Client: Which surface of the toxin YoeB does this 73-residue minibinder cover?

Target: MKLIFAERAWEDYLYWQSTDKKILKRINILIKDIKRNPFEGIGDPEPLKYNWSGFWSRRITKEHRLVYTVKKDSILIAQCRFHY

Starting binder: MEIVVFTKSSPEETKEGILEFLSALGDPSELNNVFFAKDEDAEDADLEKYTIKLFNAKTGEFRDATYEEVLAQ

Structure prediction before any mutation:
């Protein structure tokens, strides 16, 4: 299985690495949980609609969401900072 | 598991970020391959134009990789 960081997602991830390690740890926990259970688990998994159809979100904090989509053999992370 | 990172940063600039991410997963031995799309022409649509690197988490070394390796499995 591949874990793919889109350009925005990797920029967000590096931002958290340099800015707030607690948020970074939460993101890592969410990614680990998505790998294990793509559609159920922690962070209130929610399927997205409209422009984000086919994507899911998990709550990082009140202000921030982890947005991702699941393919047959990969997980693509689209962003992990701000609300979609 | 393979990790693919699309970034404008060099592999060297992203190495510490990758290593921190791998340590957080709790099993770095699962992550044998990490691909980078280097930002030579920062266009989203054409992976074939990018210099692609594979990062070996066990050795900490990069090697050149092919577009086909990114798409495989």
């Amino acid at each position: 299985m591949k874990l793919i960081f889109a350009e925005r997602a990797w920029e967000d991830y590096l931002y958290w690495q340099s800015t707030d390690k607690k948020i970074l740890k939460r993101i890592n926990i969410l990614i680990k949980d998505i790998k294990r259970n793509p559609f159920e688990g922690i962070g209130d998994p929610e399927p997205l609609k409209y422009n984000w159809s086919g994507f899911w979100s998990r709550r990082i904090t009140k202000e921030h969401r982890l947005v991702y989509t699941v393919k047959k053999d990969s997980i693509l992370i689209a962003q992990c900072r701000f609300h979609y | 598991m393979e990790i693919v990172v699309f970034t404008k940063s060099s592999p060297e600039e992203t190495k510490e970020g990758i290593l921190e991410f791998l340590s957080a997963l709790g099993d770095p031995s699962e992550l044998n391959n990490v691909f980078f799309a280097k930002d030579e022409d920062a266009e989203d649509a054409d992976l074939e134009k990018y210099t692609i690197k594979l990062f070996n988490a066990k050795t900490g070394e990069f090697r050149d990789a092919t577009y086909e390796e990114v798409l495989a499995q």

Consultant: It covers the target's first strand, pairing with it through a strand of its own, and the neighbouring helices. All the structures and binding outcomes here are computed rather than measured.

Client: Would phenylalanine in place of binder Val5 destabilise the complex?

Consultant: No, stability likely stays about the same. This first-strand valine touches target Trp10. The ring also reaches target Phe5, while binder Val70 loses a hydrogen bond to target Lys2. The starting design remains the current lead.

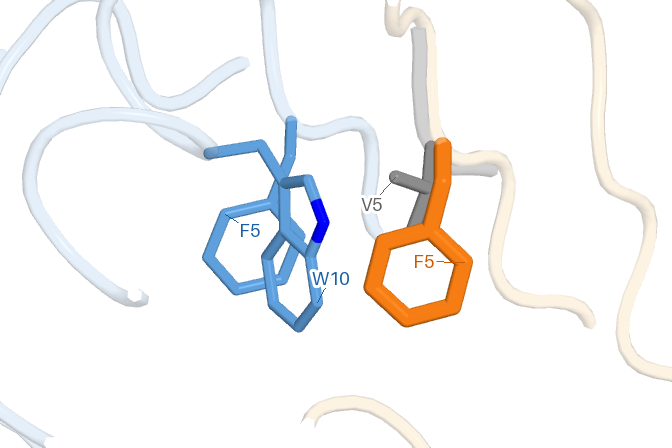
Phenylalanine (orange) in place of binder Val5 (gray), with target Phe5 and Trp10 in blue. Here and below, any dashes link polar atoms that lie close in one sampled model; the description keeps to bonds found in a majority of the models.

Client: Which way does binding move with leucine in place of binder Phe21?

Consultant: Upward, by prediction, so this becomes the current lead. From the binder's first helix, leucine keeps target Phe5 and Tyr13 and trades target Leu3 for Trp10. A smaller, flexible hydrophobe may fit better among these rings.

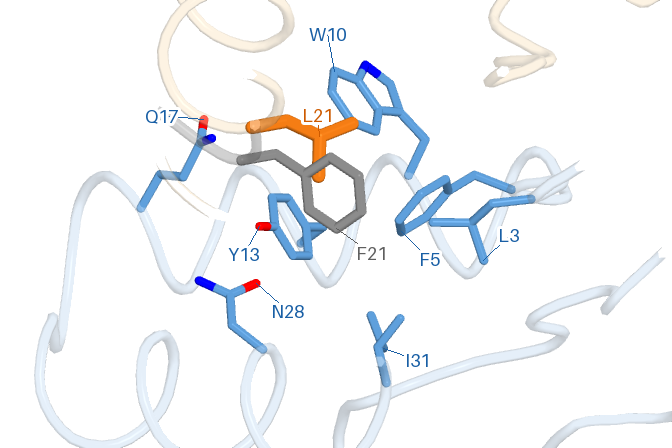
Leucine in place of binder Phe21, with target Leu3, Phe5, Trp10 and Tyr13.

Client: What would arginine in place of binder Asp39 do to binding strength?

Consultant: Probably nothing, the predictions say. Neither residue makes a lasting target contact from this loop, which may be why reversing the charge matters little. The swap is dropped.

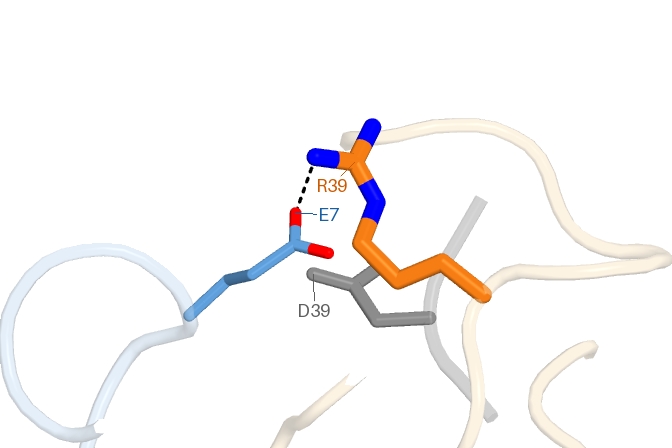
Arginine in place of binder Asp39, with target Glu7.

Client: Would serine in place of binder Gly17, with lysine in place of Leu25, destabilise the complex?

Consultant: Yes, a large loss is predicted, with no reliable pose. In the current lead's first helix, Gly17's backbone hydrogen-bonds to target Gln17, and Leu25 rests against target Asn28, Ile31 and Lys32. Crowding by serine or repulsion of lysine could be responsible; this step cannot separate them.

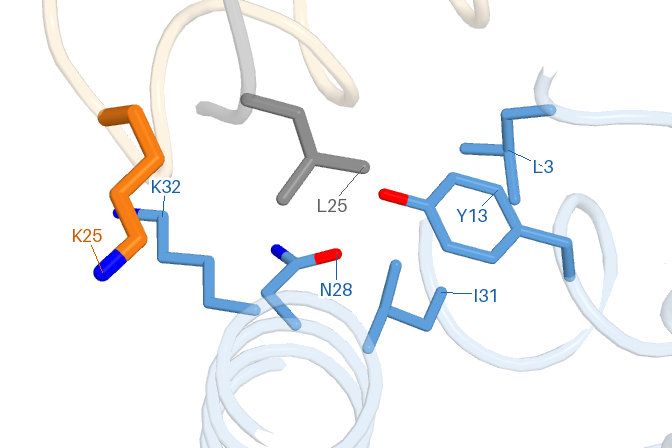
Lysine in place of binder Leu25, overlaid on the earlier pose, with target Asn28, Ile31 and Lys32.

Client: In which direction does isoleucine in place of binder Thr7 take binding?

Consultant: Downward, as modelled. This first-strand threonine only grazes target Trp10, and the variant cannot be placed with confidence, so the contacts leave the loss unexplained. Threonine stays.

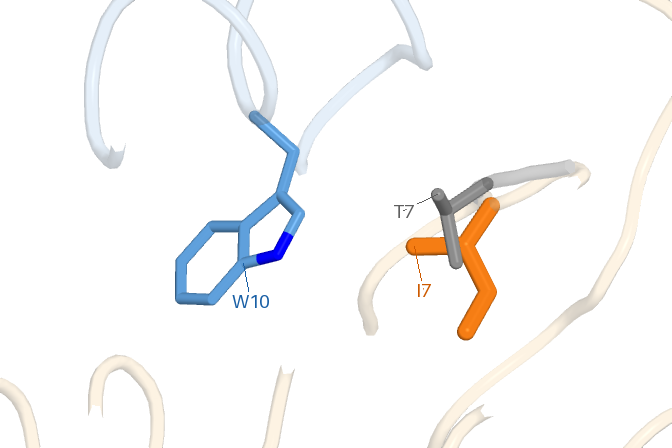
Isoleucine in place of binder Thr7, with target Trp10.

Client: How would lysine in place of binder Glu20, plus valine in place of Leu21, affect binding strength?

Consultant: Little change is expected, and the current lead stands. Glutamate's salt bridge to target Lys21 disappears, and lysine only brushes target Gln17. Valine keeps all three of leucine's aromatic partners, suggesting that this packing can hold without the bridge.

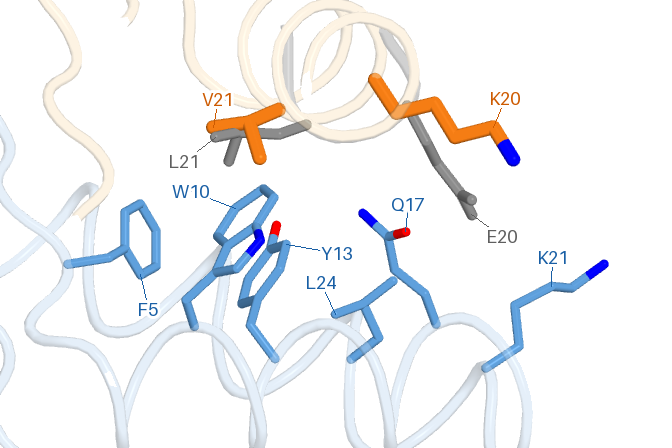
Lysine and valine in place of binder Glu20 and Leu21, with target Phe5, Trp10, Tyr13, Gln17 and Lys21.

Client: Would you expect proline in place of binder Ala37 to destabilise the complex?

Consultant: No, it is likely stabilised, giving a new current lead. Neither residue steadily touches the target from the binder's second strand. Elsewhere, binder Ile3 shifts from target Phe5 to Leu3 and binder Val4 gains target Lys2, among other gains and losses. Proline may act indirectly, by restricting the backbone.

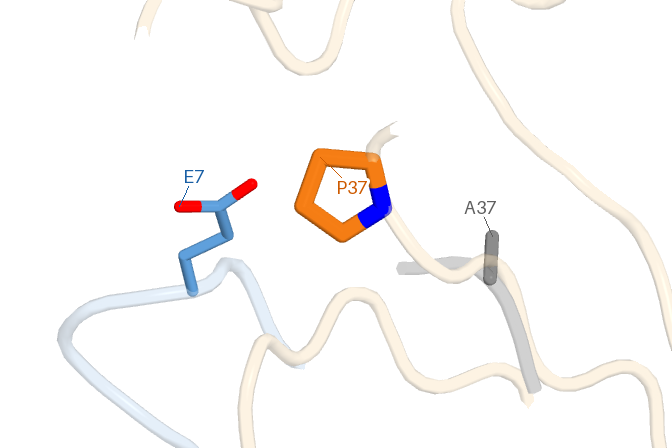
Proline in place of binder Ala37, the old binder overlaid on the new pose, with target Glu7.

Client: Which way does binding go with leucine in place of binder Met1 and lysine in place of Glu2?

Consultant: Upward in the predictions, and both swaps carry forward. Leucine, at the chain's tip, keeps target Met1 and Lys35 but loses target Leu3. Lysine preserves the strand's backbone hydrogen bonds to target Met1 and Leu3. These contacts don't explain the gain, and neither swap can take sole credit.

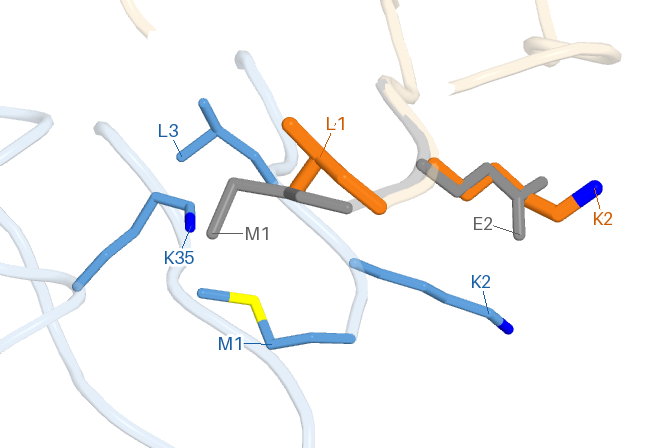
Leucine and lysine in place of binder Met1 and Glu2, with target Met1, Lys2, Leu3 and Lys35.

Client: What should proline in place of binder Phe6, with methionine in place of Ser9, do to binding?

Consultant: It is predicted to weaken greatly. Phe6 lies against target Ile4 and pairs its backbone with target Phe5. Proline loses both, touching target Glu7 and Trp10 instead, while the loop methionine settles against target Leu14. Proline lacks an amide hydrogen and plausibly disrupts the pairing, though its effect isn't isolated.

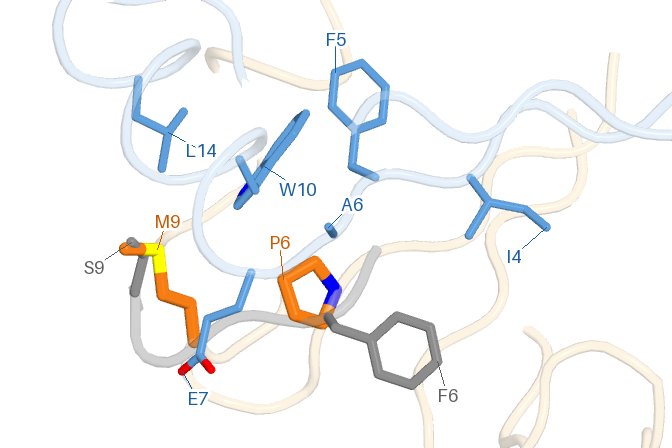
Proline and methionine in place of binder Phe6 and Ser9, with target Ile4, Phe5, Glu7, Trp10 and Leu14.

Client: Would methionine in place of binder Leu1 and glycine in place of Leu21 make the complex less stable?

Consultant: Yes, likely far less, and no dependable pose emerges. Glycine removes the side chain that meets target Phe5 and Tyr13, and tends to loosen helices. It is the likelier cause, since earlier designs accommodate methionine, but that is an inference.

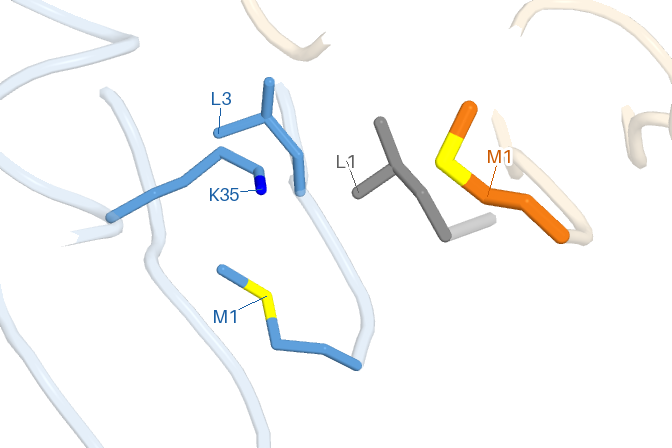
Methionine in place of binder Leu1, overlaid on the earlier pose, with target Met1, Leu3 and Lys35.

Client: And the direction for alanine in place of binder Pro37?

Consultant: Predicted binding falls sharply. Proline only skims target Glu7, yet without it binder Ile3, Val4 and Thr14 lose interactions with target Leu3, Lys2 and Trp10 respectively. That again suggests indirect support for the interface, and proline stays.

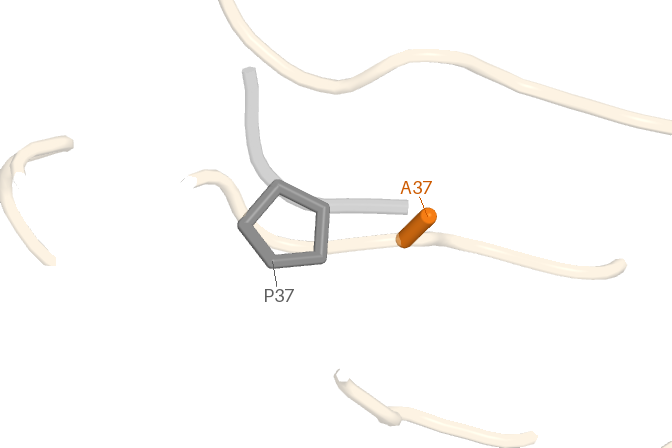
Alanine in place of binder Pro37, the old binder overlaid on the new pose.

Client: What, if anything, would isoleucine in place of binder Leu1 do to affinity?

Consultant: Next to nothing is predicted. Isoleucine keeps target Met1 and exchanges target Lys35 for Leu3, while binder Asp27 loses its salt bridge. The tip seems to accept either hydrophobe, and leucine is retained.

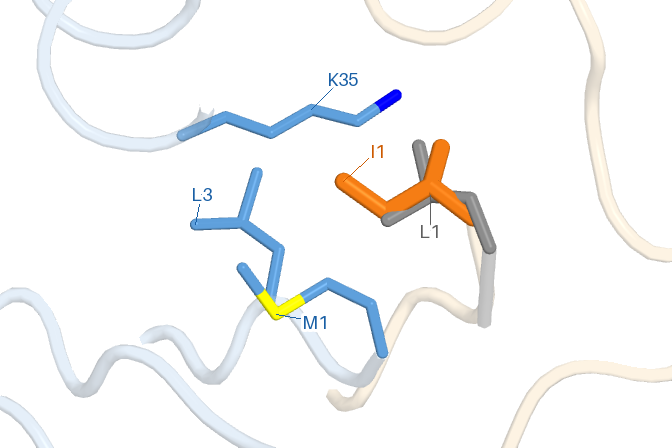
Isoleucine in place of binder Leu1, with target Met1, Leu3 and Lys35.

Client: Does leucine in place of binder Ile3 destabilise the complex?

Consultant: No, modelled stability is about the same. This strand position keeps target Leu3 and adds Phe5, while binder Phe6 gains target Ala6 and Glu7. The extra contacts bring no evident benefit, so the current lead is unchanged.

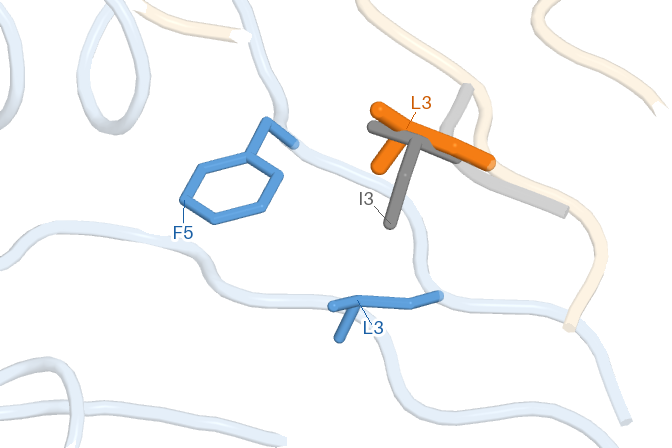
Leucine in place of binder Ile3, with target Leu3 and Phe5.

Client: Does binding go up or down with leucine in place of binder Asp27?

Consultant: Down, by prediction. The loop aspartate forms a salt bridge with target Lys35, whereas leucine finds no steady partner. Binder Thr14 also loses its hydrogen bond to target Trp10. These polar losses may outweigh the packing gained elsewhere.

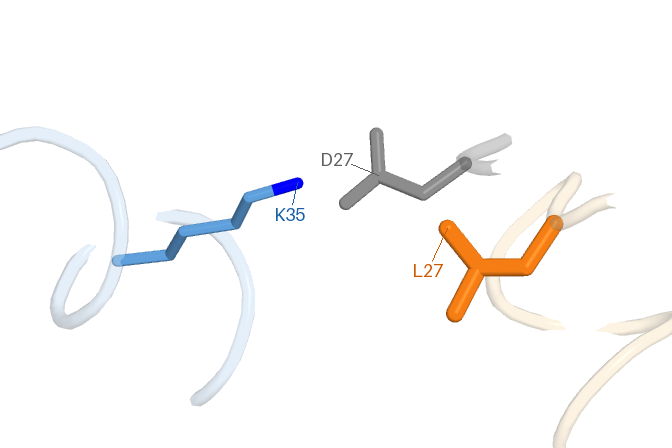
Leucine in place of binder Asp27, with target Lys35.

Client: What do you expect aspartate in place of binder Thr14 to do to binding strength?

Consultant: A large weakening is predicted. Both residues touch and hydrogen-bond to target Trp10 from the first helix, but a charge beside that ring may be costly to strip of water. Binder Val4, Thr7 and Asp27 also lose target contacts.

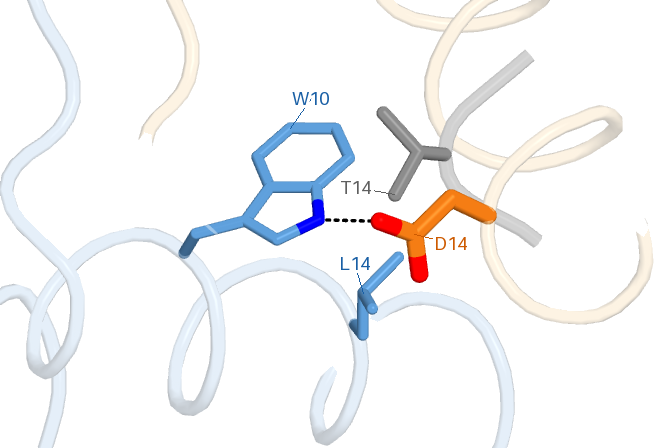
Aspartate in place of binder Thr14, with target Trp10 and Leu14.

Client: Would leucine in place of binder Phe6, with glutamate in place of Lys8, destabilise the complex?

Consultant: Yes, severely, as modelled. Leucine keeps the backbone bond to target Phe5 but loses target Ile4, and the loop glutamate brings a like charge near target Glu7. Lost packing, repulsion or both could account for this step.

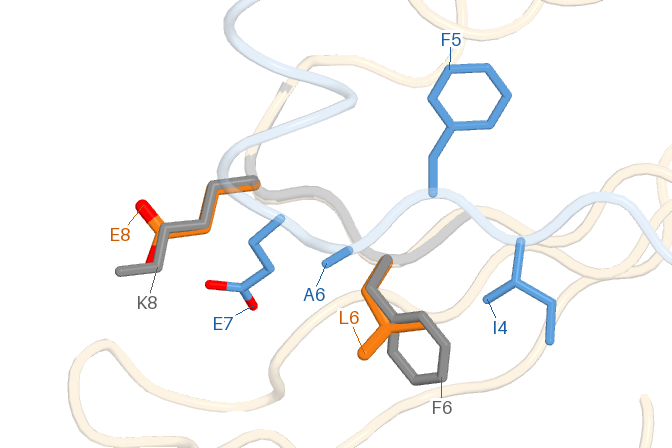
Leucine and glutamate in place of binder Phe6 and Lys8, with target Ile4, Phe5, Ala6 and Glu7.

Client: Which way does aspartate in place of binder Leu25 move binding?

Consultant: Steeply downward in the predictions, with no trustworthy pose. Leucine lies against target Ile31 and Lys32. Both variants with a charge here fare badly, which suggests that the site needs a nonpolar side chain.

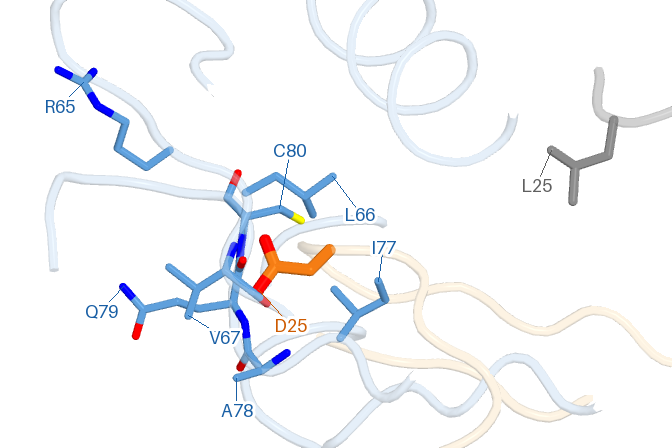
Aspartate in place of binder Leu25, overlaid on the earlier pose, with target Arg65, Val67, Ile77 and Gln79.

Client: Which design comes out best overall?

Consultant: The one with leucine in place of binder Met1 and Phe21, lysine in place of Glu2 and proline in place of Ala37. It is predicted to bind far better than the start, with a confidently modelled interface.

Its sequence: LKIVVFTKSSPEETKEGILELLSALGDPSELNNVFFPKDEDAEDADLEKYTIKLFNAKTGEFRDATYEEVLAQ

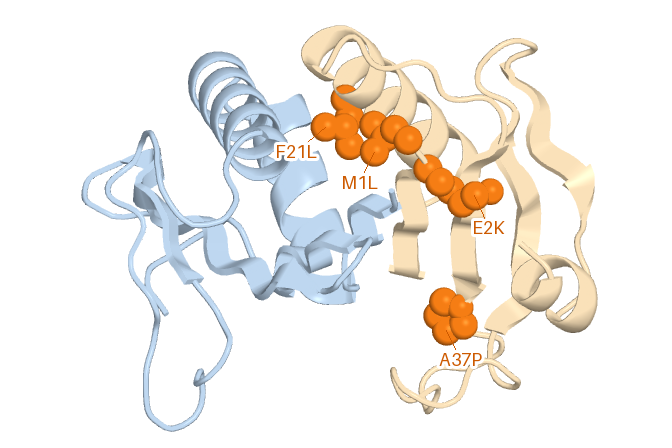
The whole final complex, target pale blue and binder pale orange, with side chains that differ from the start as orange spheres.

Client: So what does this target want from a binder?

Consultant: The predictions favor a strand whose positions 2, 4 and 6 pair with the backbone of target Met1, Leu3 and Phe5, with binder Val4 and Phe6 covering target Ile4. On the binder's helix, they favor uncharged Thr14 and Ile18 against target Trp10, an aliphatic residue at 21 against target Phe5 and Tyr13, and leucine at 25 against target Ile31. Binder Asp27 complements target Lys35, and binder Pro37 appears to help indirectly.

They argue against aspartate at binder positions 14 and 25, and isoleucine at 7. Less certainly, because the swaps come in pairs, they also disfavor proline or leucine at 6, glutamate at 8, glycine at 21 and lysine at 25.